Client: The target is a nucleotidyltransferase family protein.

Target sequence: MKLTREYVLEQLEQHAEELRAFGVTRIGLFGSVARGEASEDSDLDFVIELKEYTSDAFFDTAFFLEDLFGCKVDIGTIRSIRPELKDQILSEAVYAETI

Starting nanobody: DVQLVESGGGLVQAGGSLRLSCAASGFTFSSSAMYWGRQAPGKGREWVSGIDPGDGSTAYASSVKGRFTISRDNAKNTLYLQMNNLKPEDTALYYCVKRDDSSWLPRPFGFNFGYWGQGTQVTVSS

Modelled complex:
């Protein structure tokens, strides 16, 4: 089953309180799903910002997202993006509005 | 093919101890960050602990700090979780997790979940 950008963003917004409880201040979808190019095997790619960069904040968010979407999730912070890809990823990212 | 096989779960009374093992194959274990996750009844999966391959740095969820100890034996391709002073809240299916590599995230600041074992059940009675 292919996930759409609209469905993913809707789910993020429906669970905004849970994400905020983990310490997420922004979450952006990028990659093939954000571009409308997803296949059945596509990962979900998220870039996040955290109030505090703690292990709990990061891993609670990661585990929650994988459970929510039932597929492989590739998650990182803005600090973790390879420098040569940073501008491309951030220009591509589509952010949930209610976080 | 990556395989992760957990063992060592069981029924134990509160205050007791268990040691979980995860036999790993199909990848270079000594170069991989490894994690334990768990899923309690009626809840989503949560992280428990992780261990880096290089200096062996460890991290723990705040709910288990001081009670659980993660370790690895690279010669045996085995991940361990020593669980002491168990509480009923620790009742869960415990999973061994291997981090997948990512083309856009440099280590150690990124994470994706690559491979999960089938889990081993830990039940703590009060």
């Amino acid at each position: 089953m292919k996930l759409t950008r609209e469905y993913v963003l809707e789910q993020l917004e429906q669970h905004a309180e849970e994400l905020r409880a983990f310490g997420v201040t922004r979450i952006g979808l990028f990659g093939s799903v954000a571009r409308g190019e997803a296949s059945e095997d596509s990962d979900l790619d998220f870039v996040i910002e955290l109030k505090e960069y703690t292990s709990d904040a990061f891993f609670d968010t990661a585990f929650f997202l994988e459970d929510l979407f039932g597929c492989k999730v590739d998650i990182g912070t803005i600090r973790s993006i390879r420098p040569e890809l940073k501008d491309q990823i951030l220009s591509e990212a589509v952010y949930a509005e209610t976080i | 093919d990556v395989q992760l096989v957990e063992s060592g779960g069981g029924l134990v009374q509160a205050g007791g101890s268990l040691r979980l093992s995860c036999a790993a194959s199909g990848f270079t274990f000594s170069s991989s960050a490894m994690y334990w996750g768990r899923q309690a009844p009626g809840k989503g999966r949560e992280w428990v602990s992780g261990i880096d391959p290089g200096d062996g740095s460890t991290a723990y969820a705040s709910s288990v700090k001081g009670r659980f100890t993660i370790s690895r034996d690279n010669a045996k391709n085995t991940l361990y979780l020593q669980m002491n002073n168990l509480k009923p809240e620790d009742t869960a299916l415990y999973y061994c997790v291997k981090r997948d590599d990512s083309s856009w995230l440099p280590r150690p600041f990124g994470f994706n979940f690559g491979y999960w074992g089938q889990g081993t059940q830990v039940t703590v009675s009060s």

All structures and effects here are computed, not measured, and rest on how a prediction model rates the interface.

Would you keep or drop a design with Leu105 to Tyr and Gly110 to Arg, both in the binder's CDR3?

Consultant: Drop it; predicted binding suffers. At the start, Leu105 rests on target Ile75, while Gly110 grazes target Ile75 and Ser80. The variant has no reliable placement, so contacts can't tell us which swap is responsible.

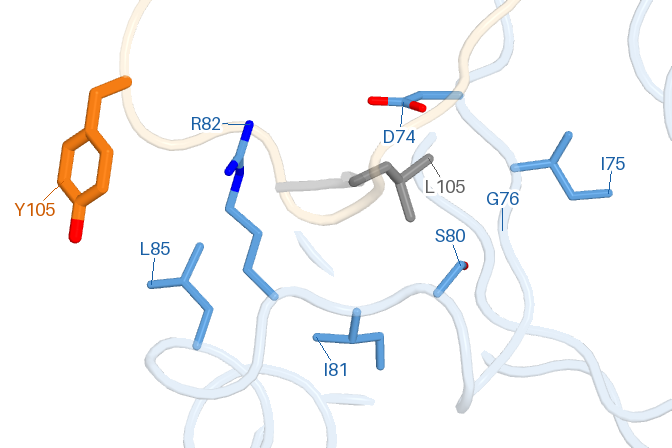
Leu105 to Tyr, laid onto the earlier pose near target Ile75 and Ile81, with the old side chain gray, the new one orange and target residues blue. Only one of the repeated predictions is pictured each time, with dashes for its possible hydrogen bonds; some don't hold up in repeat predictions, and the text doesn't count them.

Client: Will the target be bound less tightly after Pro106 to Ile and Phe113 to His in CDR3?

Consultant: No, about equally tightly in the prediction, so the starting design remains the current lead. Ile106 gives up proline's contact with target Ile81 but adds a backbone hydrogen bond to target Ser80. His113 trades packing on target Ala62 and Phe63 for a hydrogen bond to Glu66 and contact with Lys72. Gains and losses may cancel.

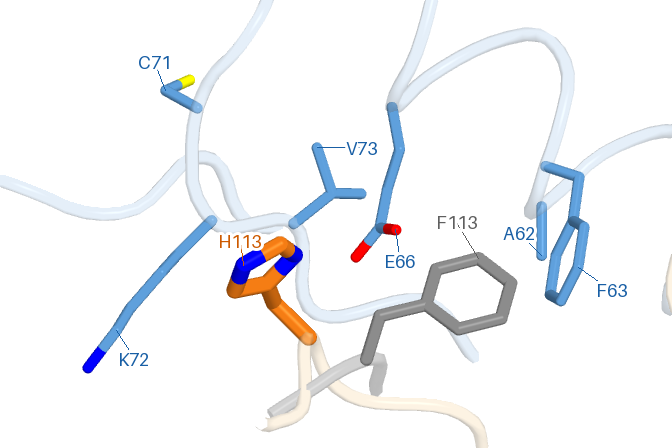
Phe113 to His beside target Ala62, Phe63, Glu66 and Lys72.

Client: Does pairing Gly110 to Leu with Phe113 to Tyr weaken the interaction?

Consultant: Yes, it is predicted to, and neither swap stays. One adds bulk where glycine skims the target; the other adds a hydroxyl to the ring lying against target Ala62, Phe63 and Glu66. Crowding is possible, but there is no trustworthy pose to confirm it.

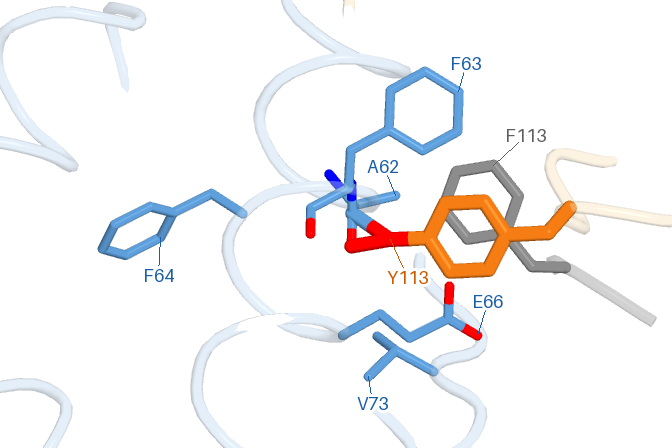
Phe113 to Tyr near target Ala62, Phe63 and Glu66.

Client: With Phe111 to Tyr and Phe113 to Glu, does the binder still hold on as well?

Consultant: No, it is expected to hold less well, so both are discarded. Phe111 normally nestles against target Phe58, Phe59 and Ala62. Both swaps bring polarity to a largely oily surface, and Glu113 could repel target Glu66. That is only inference, since the new pose is uncertain.

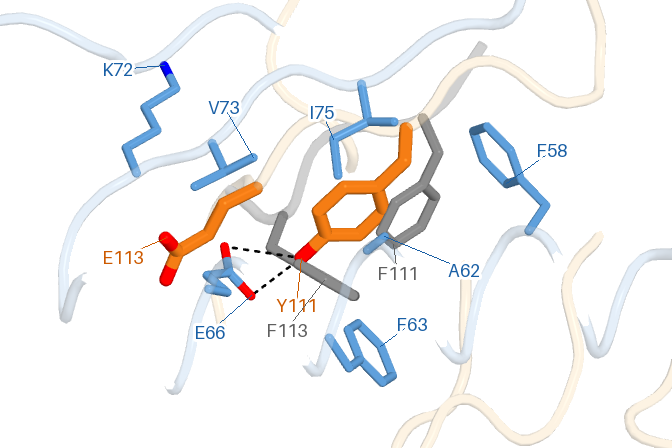
Phe111 to Tyr and Phe113 to Glu near target Phe58, Phe63 and Glu66.

Client: Would you keep or drop Leu105 to Phe?

Consultant: Keep it; predicted binding improves, and this becomes the current lead. Leucine packs only against target Ile75, whereas phenylalanine also reaches target Phe30, Val47, Gly76 and Ile81. The broad, nonpolar ring probably fills this hydrophobic patch of strands and loops more completely.

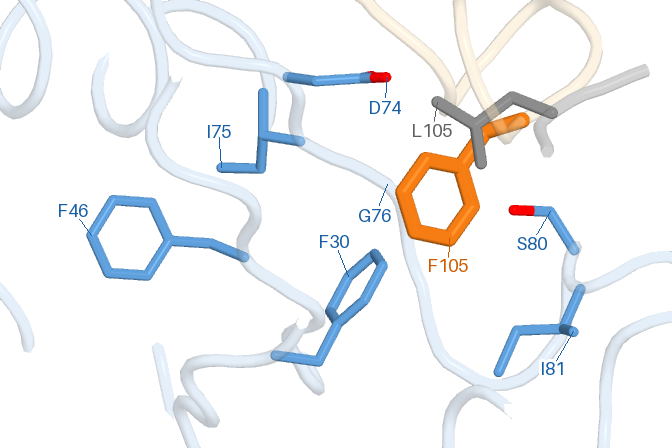
Leu105 to Phe among target Phe30, Ile75, Gly76 and Ile81.

Client: Will the target be bound less tightly after Tyr115 to Phe, at the end of CDR3?

Consultant: No, modelled binding is about the same, and Tyr115 stays. Neither ring makes lasting contact with the target, so the hydroxyl seems to matter little.

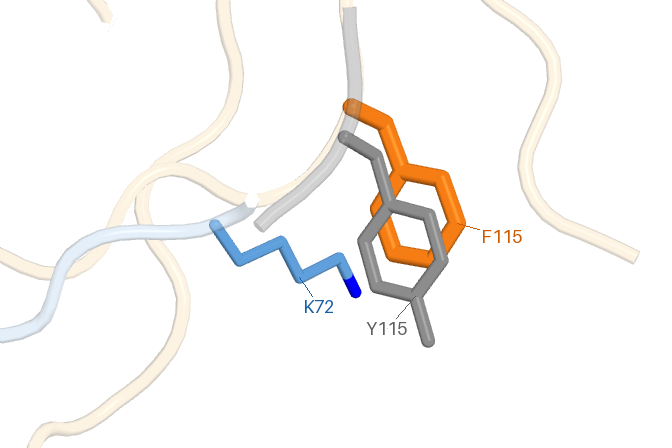
Tyr115 to Phe, shown with target Lys72.

Client: Does Phe109 to Ile, in the middle of CDR3, weaken the interaction?

Consultant: Yes, the computed interaction weakens, so Phe109 stays. In the current lead it lies against target Tyr53, Thr54, Phe58 and Thr77, with backbone hydrogen bonds to Thr77 and Ser80. Isoleucine merely leans on target Ser80. The ring likely both covers this surface and positions the loop for hydrogen bonding.

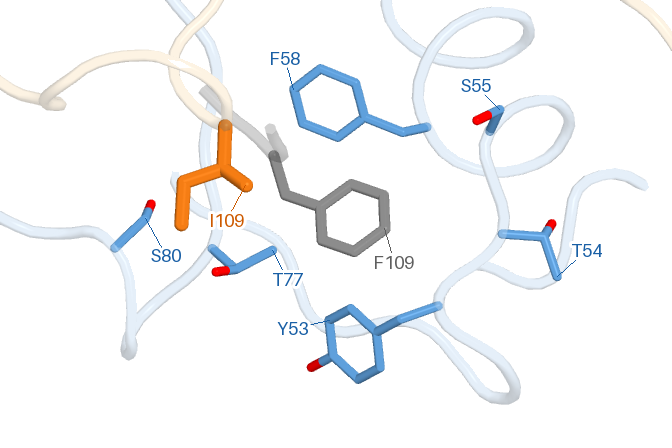
Phe109 to Ile near target Tyr53, Phe58, Thr77 and Ser80.

Client: Does a design with Asp100 to Tyr and Phe105 to Leu hold on as well as before?

Consultant: No, its predicted hold is far weaker, and it is dropped. Tyr100 settles against target Lys72, which aspartate only brushes. Leu105, however, touches target Gly76 and Ser80 and loses the ring's hydrophobic partners. That loss is a plausible cause, though this pair doesn't separate the swaps.

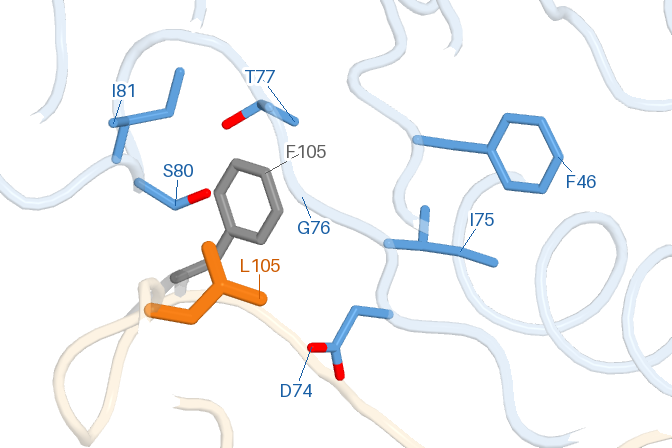
Phe105 to Leu near target Ile75, Gly76, Ser80 and Ile81.

Client: Would you keep or drop Pro108 to Trp with Phe111 to Ile?

Consultant: Drop it; binding suffers in the model. Trp108, like proline, hardly engages the target. Ile111 preserves packing on target Phe58 and Phe59 and the backbone bond to Ile75. But binder Phe109 loses its packing on target Phe58 and Thr77, suggesting that one or both swaps disturb the loop.

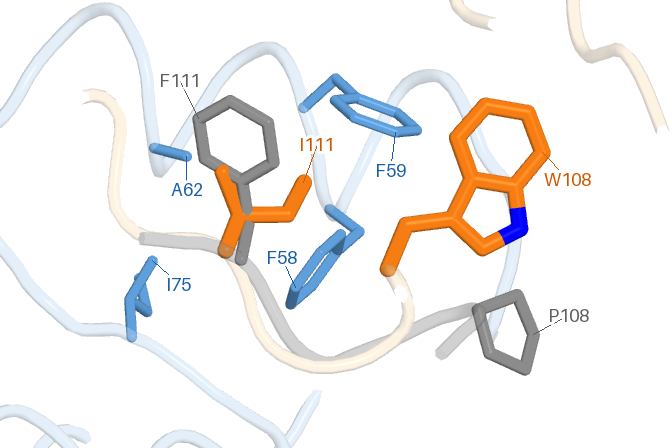
Pro108 to Trp and Phe111 to Ile near target Phe58, Phe59 and Ile75.

Client: Will the target be bound less tightly after Ser103 to Ala and Phe105 to Pro?

Consultant: Yes, far less tightly by prediction, so the current lead stands. Alanine lacks the hydroxyl that bonds to target Asp74, while proline removes the aromatic ring and constrains the backbone. Either could hurt, but no dependable pose emerges to show how.

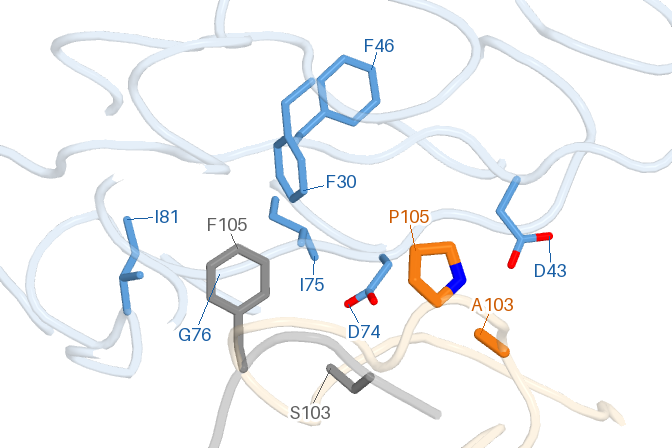
Ser103 to Ala and Phe105 to Pro, laid onto the earlier pose near target Phe30, Asp74 and Ile75.

Client: Does Asn112 to Ile with Phe113 to Tyr weaken the interaction?

Consultant: Yes, the modelled interaction weakens, and neither is kept. Ile112 loses asparagine's contact with target Asp74 and only grazes Val73. Tyr113 sits against target Lys72 instead of the helix bearing Ala62, Phe63 and Glu66. An oily residue may suit the acidic neighborhood poorly, and the lost helix packing may also cost something.

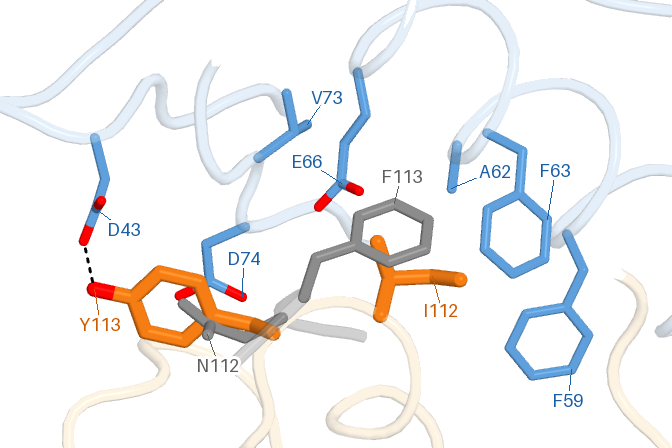
Asn112 to Ile and Phe113 to Tyr near target Phe63, Glu66, Val73 and Asp74.

Client: Does the Ser103 to Gly variant still hold on as well?

Consultant: Yes, about as well in the prediction, though the current lead retains serine. Glycine gives up the hydrogen bond to target Asp74 and only skims Asp74 and Arg82. That bond appears dispensable here, or is offset by gains such as a salt bridge from binder Arg45 to target Glu66.

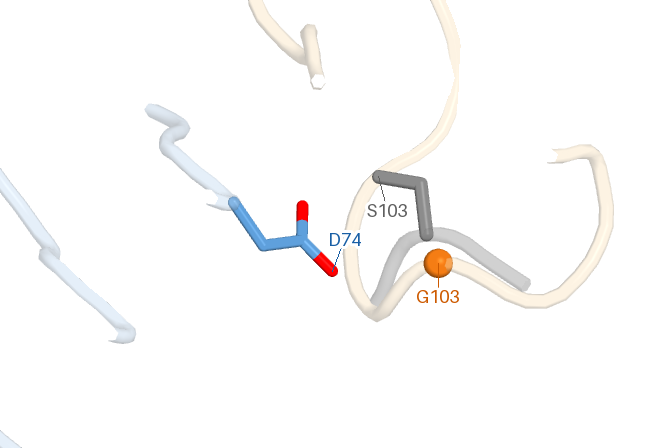
Ser103 to Gly beside target Asp74.

Client: Would you keep or drop Ser102 to Val with Gly114 to Leu, both in CDR3?

Consultant: Drop it; computed binding suffers. Val102 loses serine's faint contact with target Asp74. Leu114 reaches target Phe63, whereas glycine only brushes Lys72. Meanwhile, binder Phe113 lets go of target Ala62, and binder Trp47 loses its hydrogen bond to target Asp56. The added bulk may unsettle existing contacts.

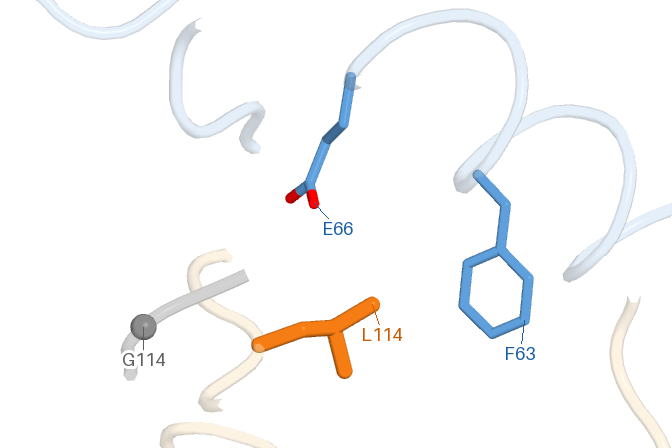
Gly114 to Leu near target Phe63 and Glu66.

Client: Will the target be bound less tightly after Ala59 to Leu in CDR2 and Asn112 to Arg in CDR3?

Consultant: No, far more tightly in the prediction, making this the current lead. Binder Ala59 scarcely reaches target Ser55, whereas leucine packs against target Phe59. Arg112 maintains contact with target Asp74 and adds a salt bridge to Asp43. Oily meets oily and positive meets negative, so both may help, but their shares are unknown.

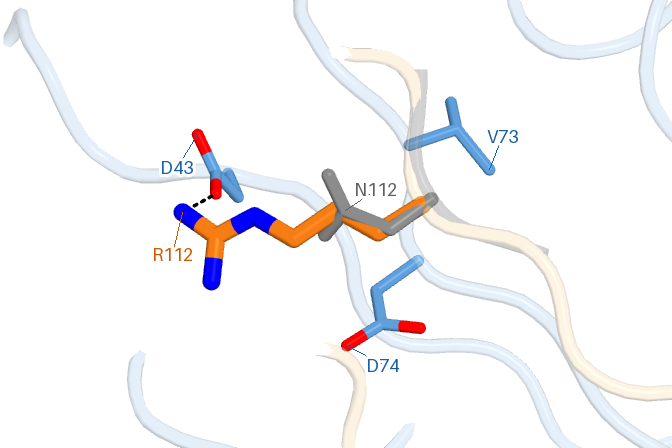
Asn112 to Arg near target Asp43, Val73 and Asp74.

Client: Does Phe105 to Leu, on its own, weaken the interaction?

Consultant: Yes, the predicted interaction weakens greatly, so Phe105 stays. Leucine still touches target Gly76 and Ile81 but loses Phe30, Val47 and Ile75, and neighboring binder Trp104 slips off target Leu85. With no other swap involved, this strongly suggests that the patch needs the larger ring.

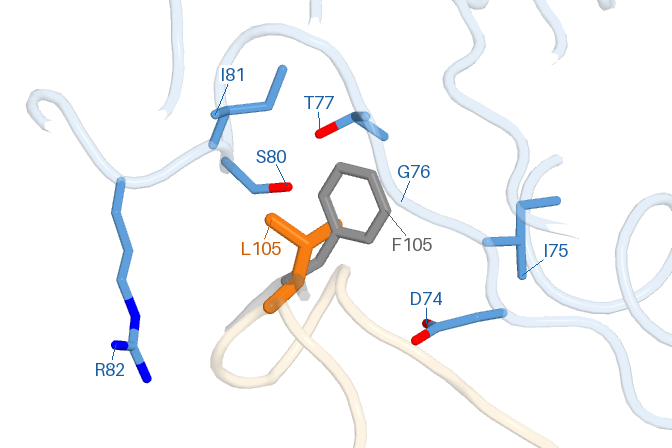
Phe105 to Leu near target Ile75, Gly76 and Ile81.

Client: With Ser103 to Gly and Gly110 to Leu, does the binder still hold on as well?

Consultant: No, it is expected to hold far less well, and both are dropped. Gly103 again loses the bond to target Asp74, but that swap alone makes little difference in an earlier design, so suspicion falls on Leu110. It gains no firm contact, while binder Phe109 loses target Tyr53, Thr54 and its backbone bond to Thr77. Glycine's small size probably lets the loop lie close.

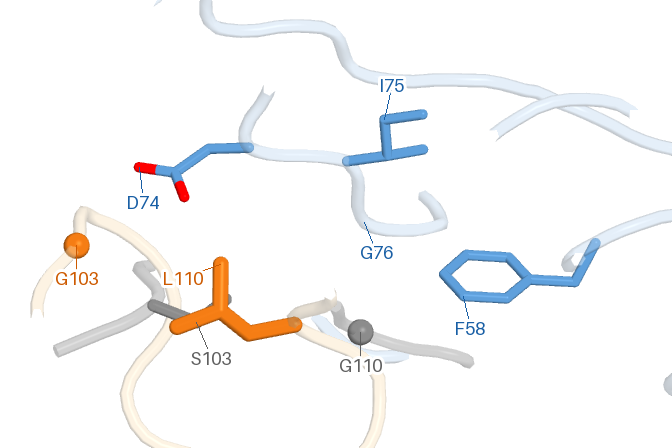
Gly110 to Leu and Ser103 to Gly near target Phe58, Asp74, Ile75 and Gly76.

Client: Would you keep or drop Pro106 to Ser with Phe111 to Leu?

Consultant: Keep it; modelled binding improves, and it becomes the current lead. Ser106 forms a backbone hydrogen bond with target Ser80, which proline only skims. Leu111 retains the packing against target Phe58 and Phe59 and the backbone bond to Ile75. Binder Trp104 also gains a backbone bond to target Arg82. Replacing proline frees a backbone NH, which may help, but the Ile106 design also bonds to Ser80 with no net gain, so the credit belongs to the pair.

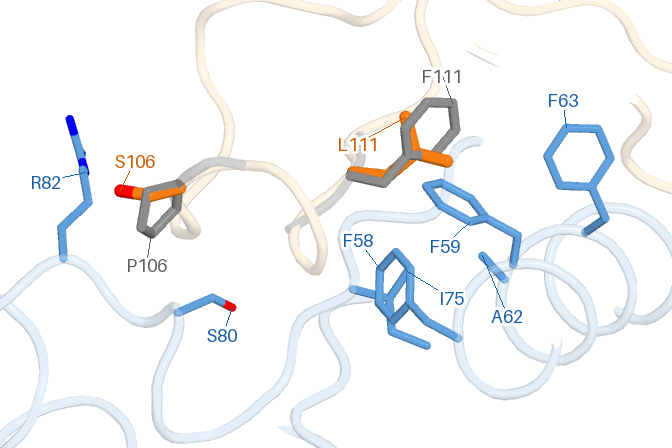
Phe111 to Leu and Pro106 to Ser near target Phe58, Phe59, Ile75 and Ser80.

Client: Will the target be bound less tightly after Phe105 to Leu and Gly110 to Gln?

Consultant: Yes, far less tightly by prediction, so neither is kept. Leu105 picks up a backbone hydrogen bond to target Arg82 but loses Phe30, Val47, Asp74 and Ile81. Gln110 makes only the glancing contacts that glycine does. The missing ring probably explains much of the decline, though glutamine may add to it.

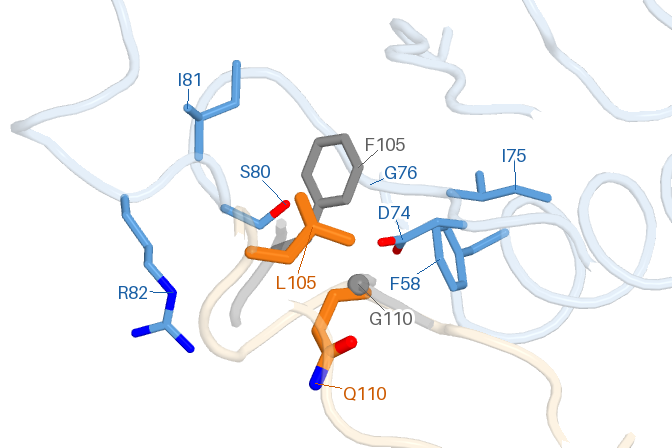
Phe105 to Leu and Gly110 to Gln near target Phe58, Ile75, Ile81 and Arg82.

Client: Does Pro108 to Glu in CDR3 weaken the interaction?

Consultant: Yes, the computed interaction weakens sharply, and proline stays. It lightly touches target Phe58 and Phe59, whereas glutamate just reaches Arg82. Further along the loop, binder Trp104 loses target Phe30 and its backbone hydrogen bond to Asp74. Proline's own contacts are too slight to explain the loss, so its rigidity may be shaping the loop.

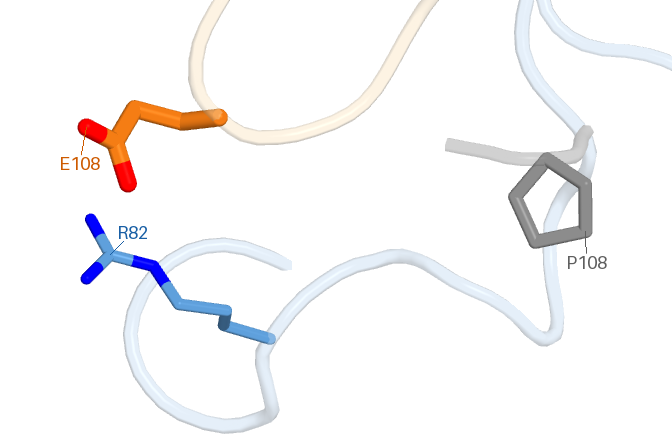
Pro108 to Glu near target Arg82, with the old binder laid onto the new pose.

Client: Which design comes out best overall?

Consultant: The one carrying Ala59 to Leu, Leu105 to Phe, Pro106 to Ser, Phe111 to Leu and Asn112 to Arg. It is predicted to bind far better than the start, with a confidently modelled interface.

Final nanobody: DVQLVESGGGLVQAGGSLRLSCAASGFTFSSSAMYWGRQAPGKGREWVSGIDPGDGSTLYASSVKGRFTISRDNAKNTLYLQMNNLKPEDTALYYCVKRDDSSWFSRPFGLRFGYWGQGTQVTVSS

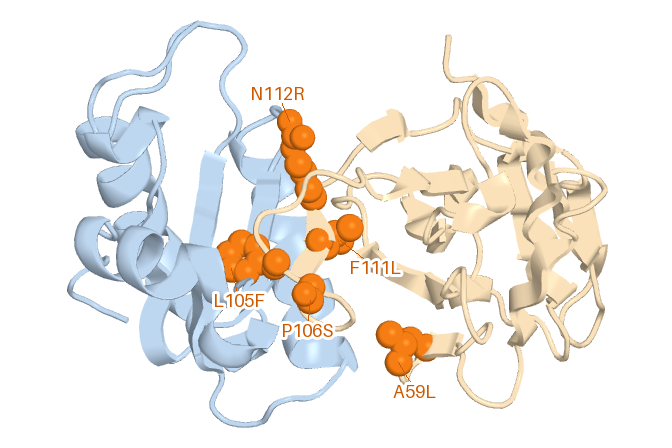
The final complex, with the target pale blue, the binder pale orange and the side chains that differ from the start as orange spheres.

Client: What does this target want from a binder?

Consultant: The predictions favor a CDR3 that covers the target's hydrophobic patches while bonding to its backbone. The clearest preferences are binder Phe105, against target Phe30, Val47, Ile75 and Ile81, and binder Phe109, against target Tyr53 and Phe58. Nonpolar side chains at binder positions 59, 111 and 113 suit the helix bearing target Phe59 and Phe63, and a positive one at 112 suits target Asp43, though that evidence comes from paired swaps. Binder Trp104 and framework residues Arg45, Trp47, Ser62 and Trp116 also support the modelled interface, but are never varied.

The predictions argue against smaller side chains at binder positions 105 and 109, and against replacing Pro108. Every design that enlarges Gly110 or puts tyrosine or glutamate at 113 also fares worse, although always alongside another swap. Pro108 and Gly110 hardly contact the target, yet seem best left alone, probably because they hold their neighbors in place.